# Shaping a nanobody against a DUF2175 domain-containing protein

The target was a DUF2175 domain-containing protein, and the sequence used may represent one domain of it. The modelled binding site brought together a short strand and loops from near the start of the chain with helices from its second half.

Target sequence: MAQFKCYECSRDVNTGQKFTFTKKGSVHYDCFVSSKRKTIDPEKAEMLRTLSLILDSELTHLLNLLRISPEDEASKEIEKSKYKEIEKAAGETTRRIDEL

The binder was a 125-residue nanobody, a single antibody domain whose variable loops are called CDR1, CDR2 and CDR3. Residues are numbered sequentially along each chain, rather than by an antibody numbering scheme.

Starting nanobody: EVQLVESGGGLVQPGGSLRLSCAASGFDFGTYFDSWVRQAPGKGLEWIGRIGGDGTTNYNPSLKSLVTISRDNSKNTLYLQMNSLRAEDTATYYCAKQSIFLLLFRGDDFDFDYWGQGTTVTVSS

In silico complex, binder last:
Amino acid sequence: MAQFKCYECSRDVNTGQKFTFTKKGSVHYDCFVSSKRKTIDPEKAEMLRTLSLILDSELTHLLNLLRISPEDEASKEIEKSKYKEIEKAAGETTRRIDEL
Amino acid sequence: EVQLVESGGGLVQPGGSLRLSCAASGFDFGTYFDSWVRQAPGKGLEWIGRIGGDGTTNYNPSLKSLVTISRDNSKNTLYLQMNSLRAEDTATYYCAKQSIFLLLFRGDDFDFDYWGQGTTVTVSS
Repeated sequence: MAQFKCYECSRDVNTGQKFTFTKKGSVHYDCFVSSKRKTIDPEKAEMLRTLSLILDSELTHLLNLLRISPEDEASKEIEKSKYKEIEKAAGETTRRIDEL
Repeated sequence: EVQLVESGGGLVQPGGSLRLSCAASGFDFGTYFDSWVRQAPGKGLEWIGRIGGDGTTNYNPSLKSLVTISRDNSKNTLYLQMNSLRAEDTATYYCAKQSIFLLLFRGDDFDFDYWGQGTTVTVSS
């Protein structure tokens, strides 16, 4: 079974934590934003703040969605469909932050 | 939209080698494992292995000596190198993507979100 470690702090990424992925691997949400903040050009700081808040909302939504844990197949399909939409959005937001 | 297209299948003699390709399209950064799975005629699905965004690979122990999975991120392409092929390696080979969020949260190791249409490998004299 694969273990996920944050590439910024070297600690495990655990169930219930907000996390995302870049080309470097898995990373805690706070570690990702903090690391980017340290190197960001001042003219891009407002964009970083905005995208970080959007990503936070997307990741929080994913965690809340996954807590539903439906038992019947029709409900599982609804959850999986919504999960894929939000996961894609979070991936796109992560990429935009990474490219700042 | 994520699309996965396998290629490189065909007829090969026992002892031969083949490299299969899986071209991925759509934007999908790091939230998925990329896997190879096969299905022999009349059999169930058999997991071959996977590669994560960081390049880490995991293989089915029974196949580890025969296969190598690699990825070219610049071409968004996944590869399966197979060597010393045998008749029992005859199968349809699929590439598939598995959500890392679902894996971490629910432990559903083999619930694949996206599948290719498959490429057929026949190993015969």

Every structure and every effect described here came from computational prediction, and none was measured. Each variant was made from the best design up to that point, called the parent sequence, and was judged against it.

## The binder's CDR3 and neighbouring loops

Changing Phe33 to Trp in CDR1, along with Leu102 to Thr and Phe112 to Asp in CDR3, made predicted binding weaker. Neither the starting nanobody nor this variant could be placed reliably on the target, so no contact could explain the loss.

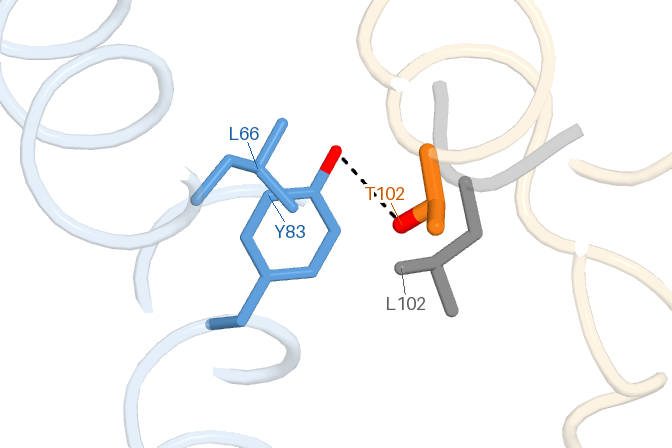
Binder Leu102 to Thr near target Leu66 and Tyr83, with the old side chain in gray, the new one in orange and target residues in blue. Dashes in these pictures mark polar contacts in a single prediction; the text follows the consensus of the predictions, so the two can differ.

What changing Arg50 to Gln did, basically, was reduce predicted binding. It removed a positive charge from CDR2, but with the binder's position still uncertain, the role of that charge was unknown.

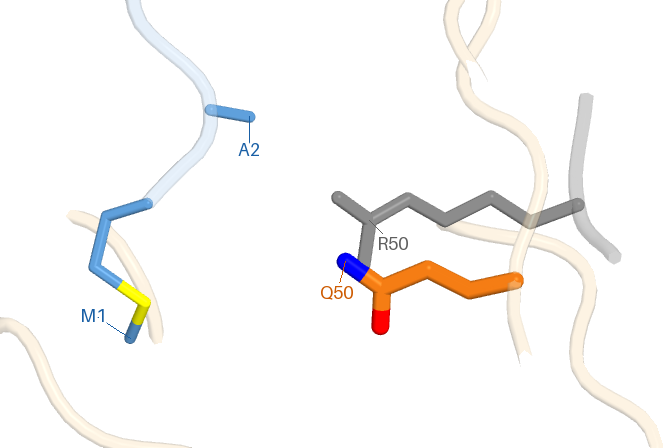
Binder Arg50 to Gln, with target Met1 and Ala2.

The predicted effect of Ser99 to Asp, judged against the parent sequence, was a reduction in binding. A small neutral side chain in CDR3 became negatively charged, although there was no dependable structure to show what it met.

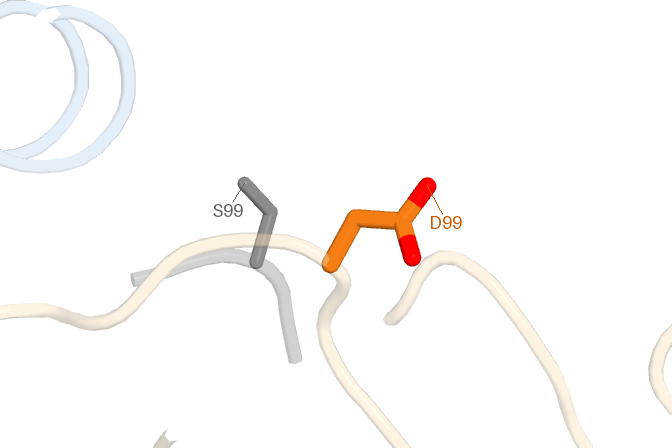
Binder Ser99 to Asp, with the old binder overlaid on the new pose and no target residue near enough to draw.

The Leu102 to Ile substitution was about neutral with respect to predicted affinity. These hydrophobic side chains are the same size and differ in branching, so a small effect was chemically plausible. The docking remained unsettled, and Leu102 was kept.

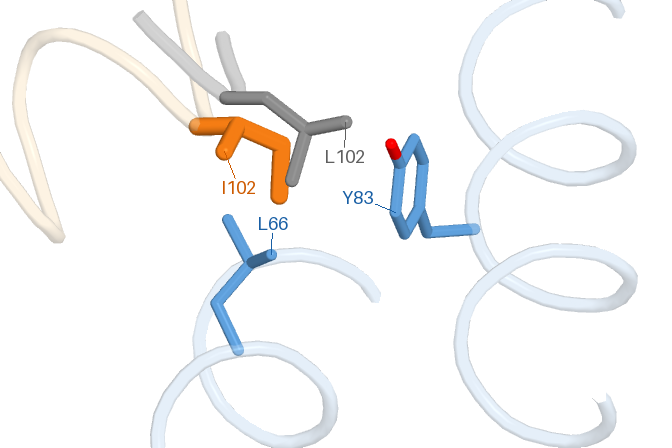
Binder Leu102 to Ile, with target Leu66 and Tyr83.

Changing Arg106 to Asn made modelled binding weaker. This CDR3 position lost both reach and positive charge, and the complex was too uncertain to tell which mattered.

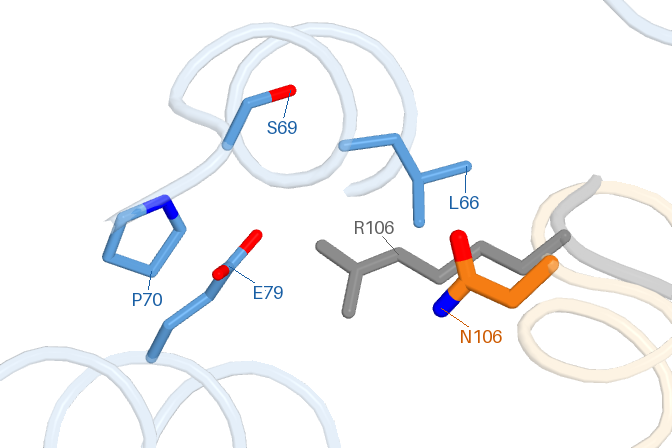
Binder Arg106 to Asn, with target Leu66, Ser69, Pro70 and Glu79.

What Phe105 to Asp did was lower the expected binding. Trading an aromatic ring for a carboxylate took hydrophobic surface from CDR3, a possible cause that no trustworthy contacts could confirm.

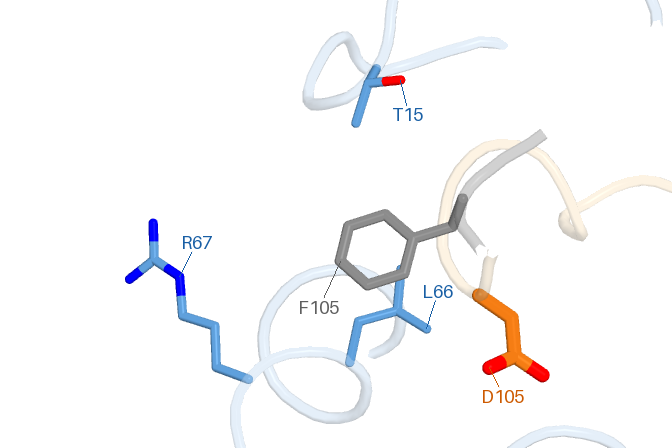
Binder Phe105 to Asp, with target Thr15, Leu66 and Arg67.

The effect of Ser99 to Thr on computed binding was a reduction. Threonine kept the hydroxyl and added a methyl group close to the backbone. Since aspartate had also fared worse, the position may have had little tolerance for replacement, but the structures could not say why.

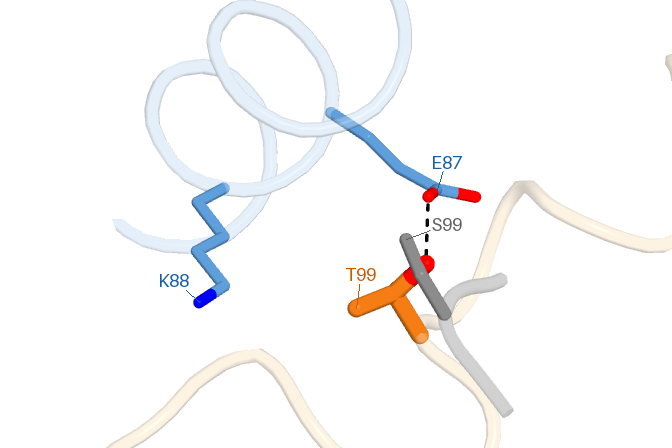
Binder Ser99 to Thr near target Glu87 and Lys88, with the old binder overlaid on the new pose.

## CDR1 and CDR3 at the target's strand and helices

The combined substitutions Phe29 to Tyr, Gly30 to Tyr and Phe101 to Trp enhanced predicted affinity, and this variant became the parent sequence. Unlike the starting nanobody, it had a well-defined position on the target. In CDR3, Trp101 hydrogen-bonded to the backbone of target Phe19 and lay against target Phe19, Thr20, Leu59, Leu62, Glu87 and Ala90. In CDR1, Tyr30 rested on target Phe21 and Thr22, while Tyr29 found no consistent partner.

Tryptophan offers a broader ring system than phenylalanine and an NH that can donate a hydrogen bond. That probably suited a largely hydrophobic spot with an accessible backbone, although this variant alone could not divide the credit among its changes.

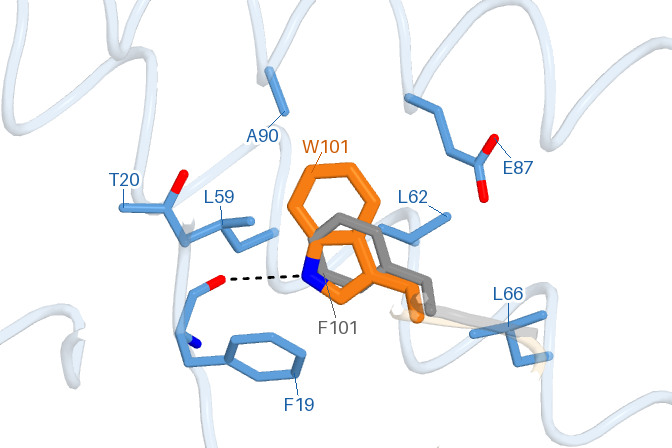
Binder Phe101 to Trp, with target Phe19, Thr20, Leu59, Leu62, Leu66, Glu87 and Ala90.

Changing Asp28 to Gly, Tyr29 to Val and Phe105 to Leu made predicted binding weaker, and the placement became uncertain again. In the parent sequence, Asp28 had only grazed target Arg95 and Tyr29 had made no lasting contact, whereas Phe105 had lain against target Thr15, Leu63, Leu66 and Arg67. A smaller leucine may have covered that patch less well, but the CDR1 changes could also have disturbed their loop.

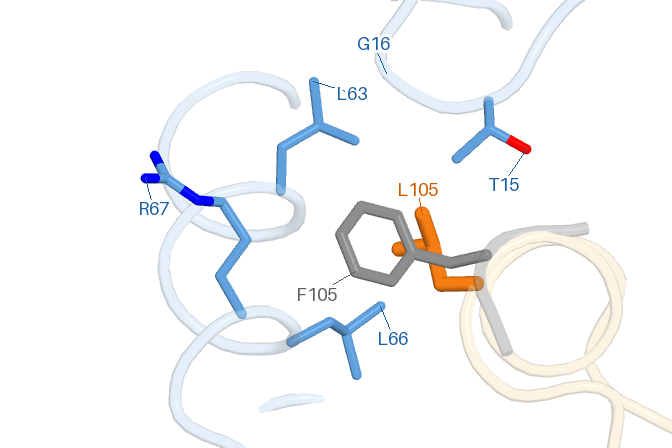
Binder Phe105 to Leu, with target Thr15, Gly16, Leu63, Leu66 and Arg67.

What Asp108 to Lys did, essentially, was leave predicted binding as it was, and the change was not kept. Neither side chain engaged the target consistently from this CDR3 position, which probably explains why even a charge reversal mattered so little.

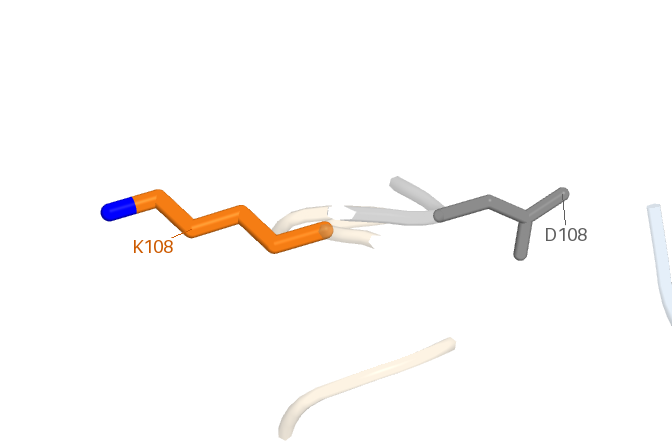
Binder Asp108 to Lys, with the old binder overlaid on the new pose and no target residue near enough to draw.

The joint effect of Ile100 to Asn, Trp101 to Met and Asp108 to Leu was a large reduction in predicted binding, with no reliable docking left. Ile100 had touched target Phe4 and Phe21, rings that are poor partners for polar asparagine. Methionine lacked both the flat surface and the NH that Trp101 had used around target Phe19. These were likelier causes than the change at binder position 108, which had made no steady contact, but the variant did not separate them.

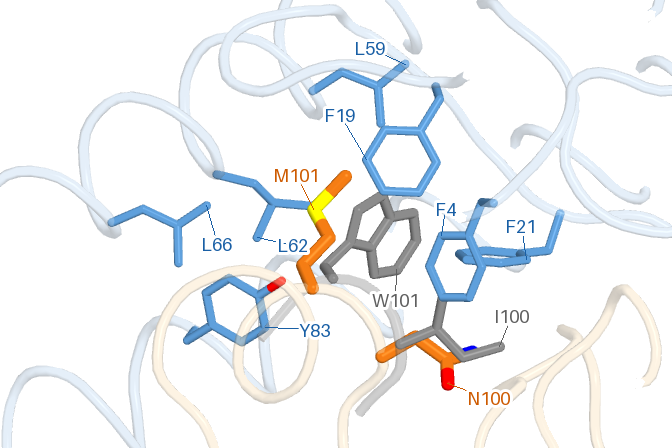
Binder Trp101 to Met and Ile100 to Asn, with target residues including Phe4, Phe19, Phe21, Leu59 and Leu62.

## Along the target's last helix

The Leu102 to Arg substitution greatly enhanced predicted affinity and was carried forward. Leucine had contacted only target Tyr83. Arginine kept that contact, reached target Leu66 and Glu87, and formed a salt bridge with the glutamate. Its long carbon stem and charged tip probably let it pack and pair at once, which the isoleucine and threonine tried earlier could not do.

CDR1 responded too. Binder Tyr29 now lay against target Gly91 and Glu92 and hydrogen-bonded to the latter, while binder Tyr32 lost its hydrogen bond to target Glu87. Part of the gain may therefore have arisen away from the changed residue.

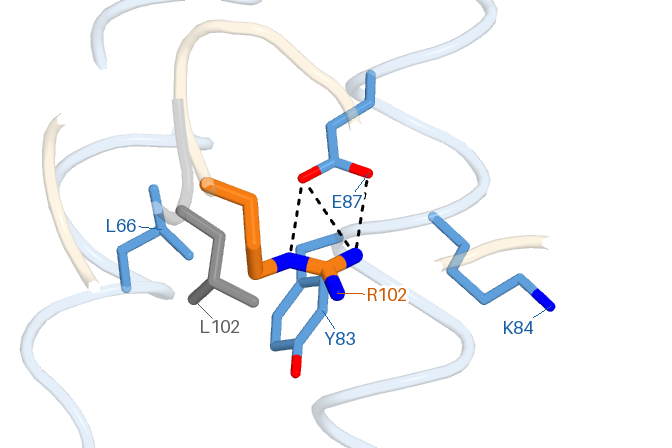
Binder Leu102 to Arg, with target Leu66, Tyr83, Lys84 and Glu87.

Changing Tyr29 to Ala, Tyr32 to Lys and Ser99 to Ala made modelled binding much weaker. Ala29 gave up the tyrosine's packing against target Gly91, Glu92 and Arg95, along with its hydrogen bond. Lys32 formed a salt bridge with target Glu87, replacing the ring's packing there and a hydrogen bond to the backbone of target Lys88. Ala99 touched target Tyr83 but lost the serine's hydrogen bond to target Glu87.

Elsewhere, the backbone of binder Arg102 gained a hydrogen bond to target Tyr83, but binder Asp111 lost its salt bridge with target Lys80. The new polar contacts apparently could not repay losses spread along the helix.

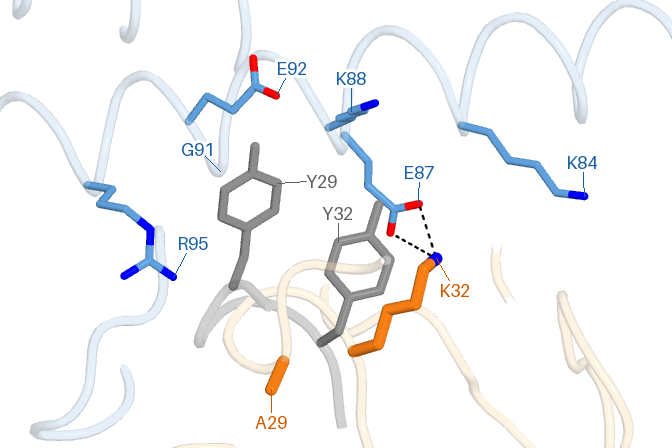
Binder Tyr29 to Ala and Tyr32 to Lys, with target Lys84, Glu87, Lys88, Gly91, Glu92 and Arg95.

## Around target Leu66 and Phe19

What Arg106 to Phe did was sharply reduce predicted binding. Arginine had hydrogen-bonded to the backbone of target Leu66, whereas phenylalanine merely brushed target Leu66 and Tyr83. Binder Tyr29 also lost its hydrogen bond, and binder Arg102 came close to the like charge of target Lys84. Together with the earlier asparagine result, this suggested that the position needed a hydrogen-bond donor with long reach, perhaps also a positive charge.

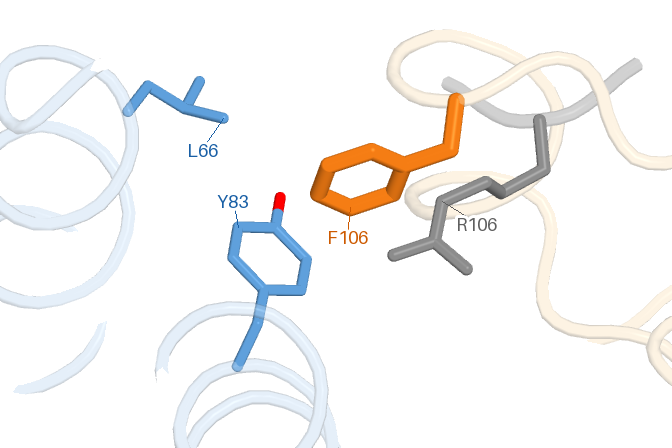
Binder Arg106 to Phe near target Leu66 and Tyr83, with the old binder overlaid on the new pose.

The effect of Trp101 to Phe, judged against the parent sequence, was a large drop in predicted binding. This reversal isolated one of the changes that had arrived as a group. Phenylalanine still touched target Phe19, Leu59, Leu62 and Glu87, but it lost the backbone hydrogen bond and the contacts with target Thr20 and Ala90. Some CDR1 packing disappeared too, and new hydrogen bonds elsewhere did not compensate. Tryptophan's size and NH thus seemed to supply something that a simple aromatic ring could not.

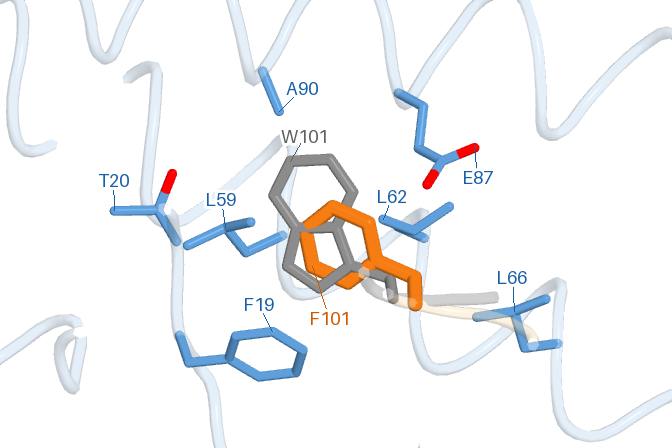
Binder Trp101 to Phe, with target Phe19, Thr20, Leu59, Leu62, Leu66, Glu87 and Ala90.

The substitutions Tyr29 to Asn, Thr31 to Phe and Trp101 to Ile together reduced predicted affinity, and the binder shifted on the target. Asn29 retained contact only with target Gly91. Phe31 kept the threonine's contacts with target Phe21 and Gly91 and added Thr20, Glu87 and Ala90. Ile101 touched just target Phe19 and Phe21, with no hydrogen bond. The new CDR1 ring may have partly filled the space vacated by tryptophan, but neither replacement reached target Leu59 or Leu62.

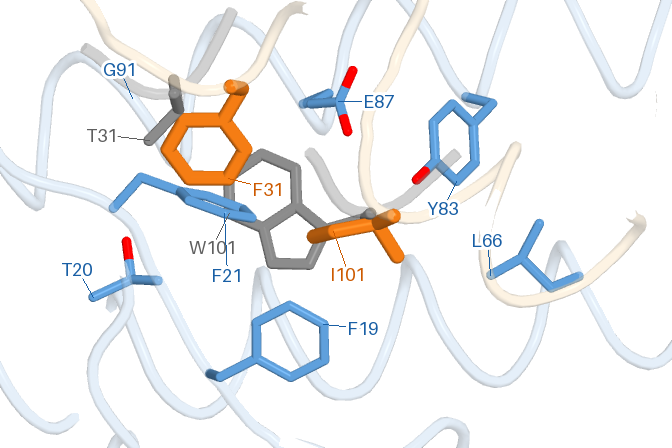
Binder Trp101 to Ile and Thr31 to Phe, with target residues including Phe19, Thr20, Phe21, Glu87 and Gly91.

## The binder's CDR2

Changing Gly52 to Phe made predicted binding stronger, and the change was kept. Glycine, having no side chain, had made no stable contact, whereas the new ring settled against target Phe4 and Phe21. Binder Phe33 lost its contacts with those same residues. The gain therefore looked like a handover, with CDR2 perhaps better placed than CDR1 to cover this aromatic patch.

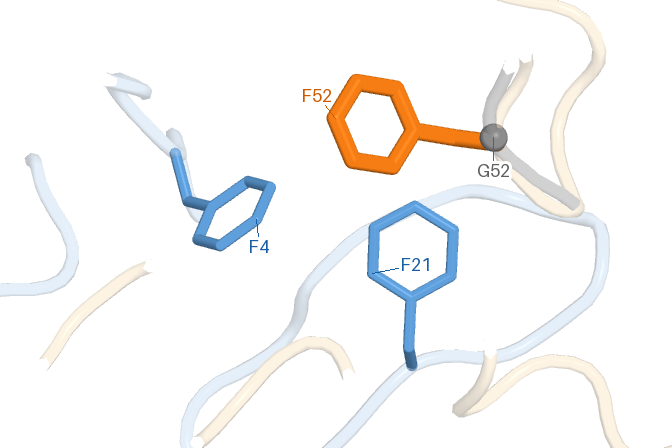
Binder Gly52 to Phe, with target Phe4 and Phe21.

## The whole interface

The Gly52 to Phe variant was the best design overall and was predicted to bind far better than the starting nanobody. It also carried Phe29 to Tyr, Gly30 to Tyr, Phe101 to Trp and Leu102 to Arg.

Final nanobody: EVQLVESGGGLVQPGGSLRLSCAASGFDYYTYFDSWVRQAPGKGLEWIGRIFGDGTTNYNPSLKSLVTISRDNSKNTLYLQMNSLRAEDTATYYCAKQSIWRLLFRGDDFDFDYWGQGTTVTVSS

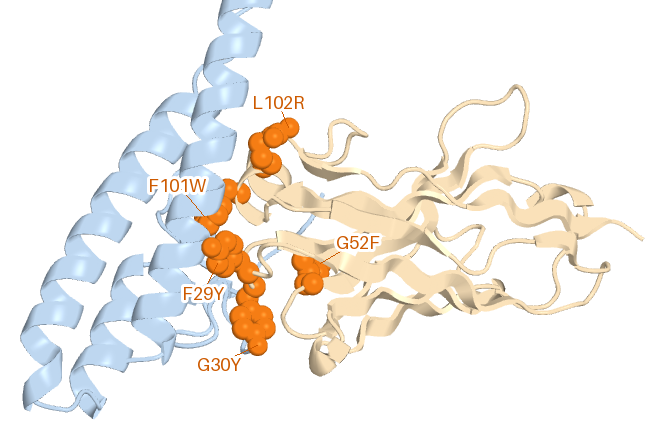
The final complex, with the target in pale blue, the binder in pale orange and side chains that differ from the start as orange spheres.

The predictions favored a hydrophobic centre built around tryptophan at binder position 101, spanning the target's strand and helices and hydrogen-bonding to the backbone of target Phe19. Binder Phe52 and Ile100 covered target Phe4 and Phe21, while binder Phe105 covered target Leu63 and Leu66. Tyrosines at binder positions 29, 30 and 32 extended the interface, although they were only ever changed in groups.

Around that centre, the predictions favored a small hydroxyl side chain at binder position 99, bonded to target Glu87, and arginines at 102 and 106. In the final model, Arg102 lay against target Tyr83 and Glu87, though its earlier salt bridge was no longer evident. Arg106 bonded to the backbone of target Leu66 and Ile68 and paired with target Glu79.

The clearest things to avoid, by these predictions, were shrinking binder Trp101, replacing Arg106 with a short or nonpolar side chain, and swapping Ser99 for aspartate or threonine. With less structural support, they also argued against removing the charge of binder Arg50 or putting polar side chains at binder positions 100 and 105, where the target offered mainly hydrophobic surface.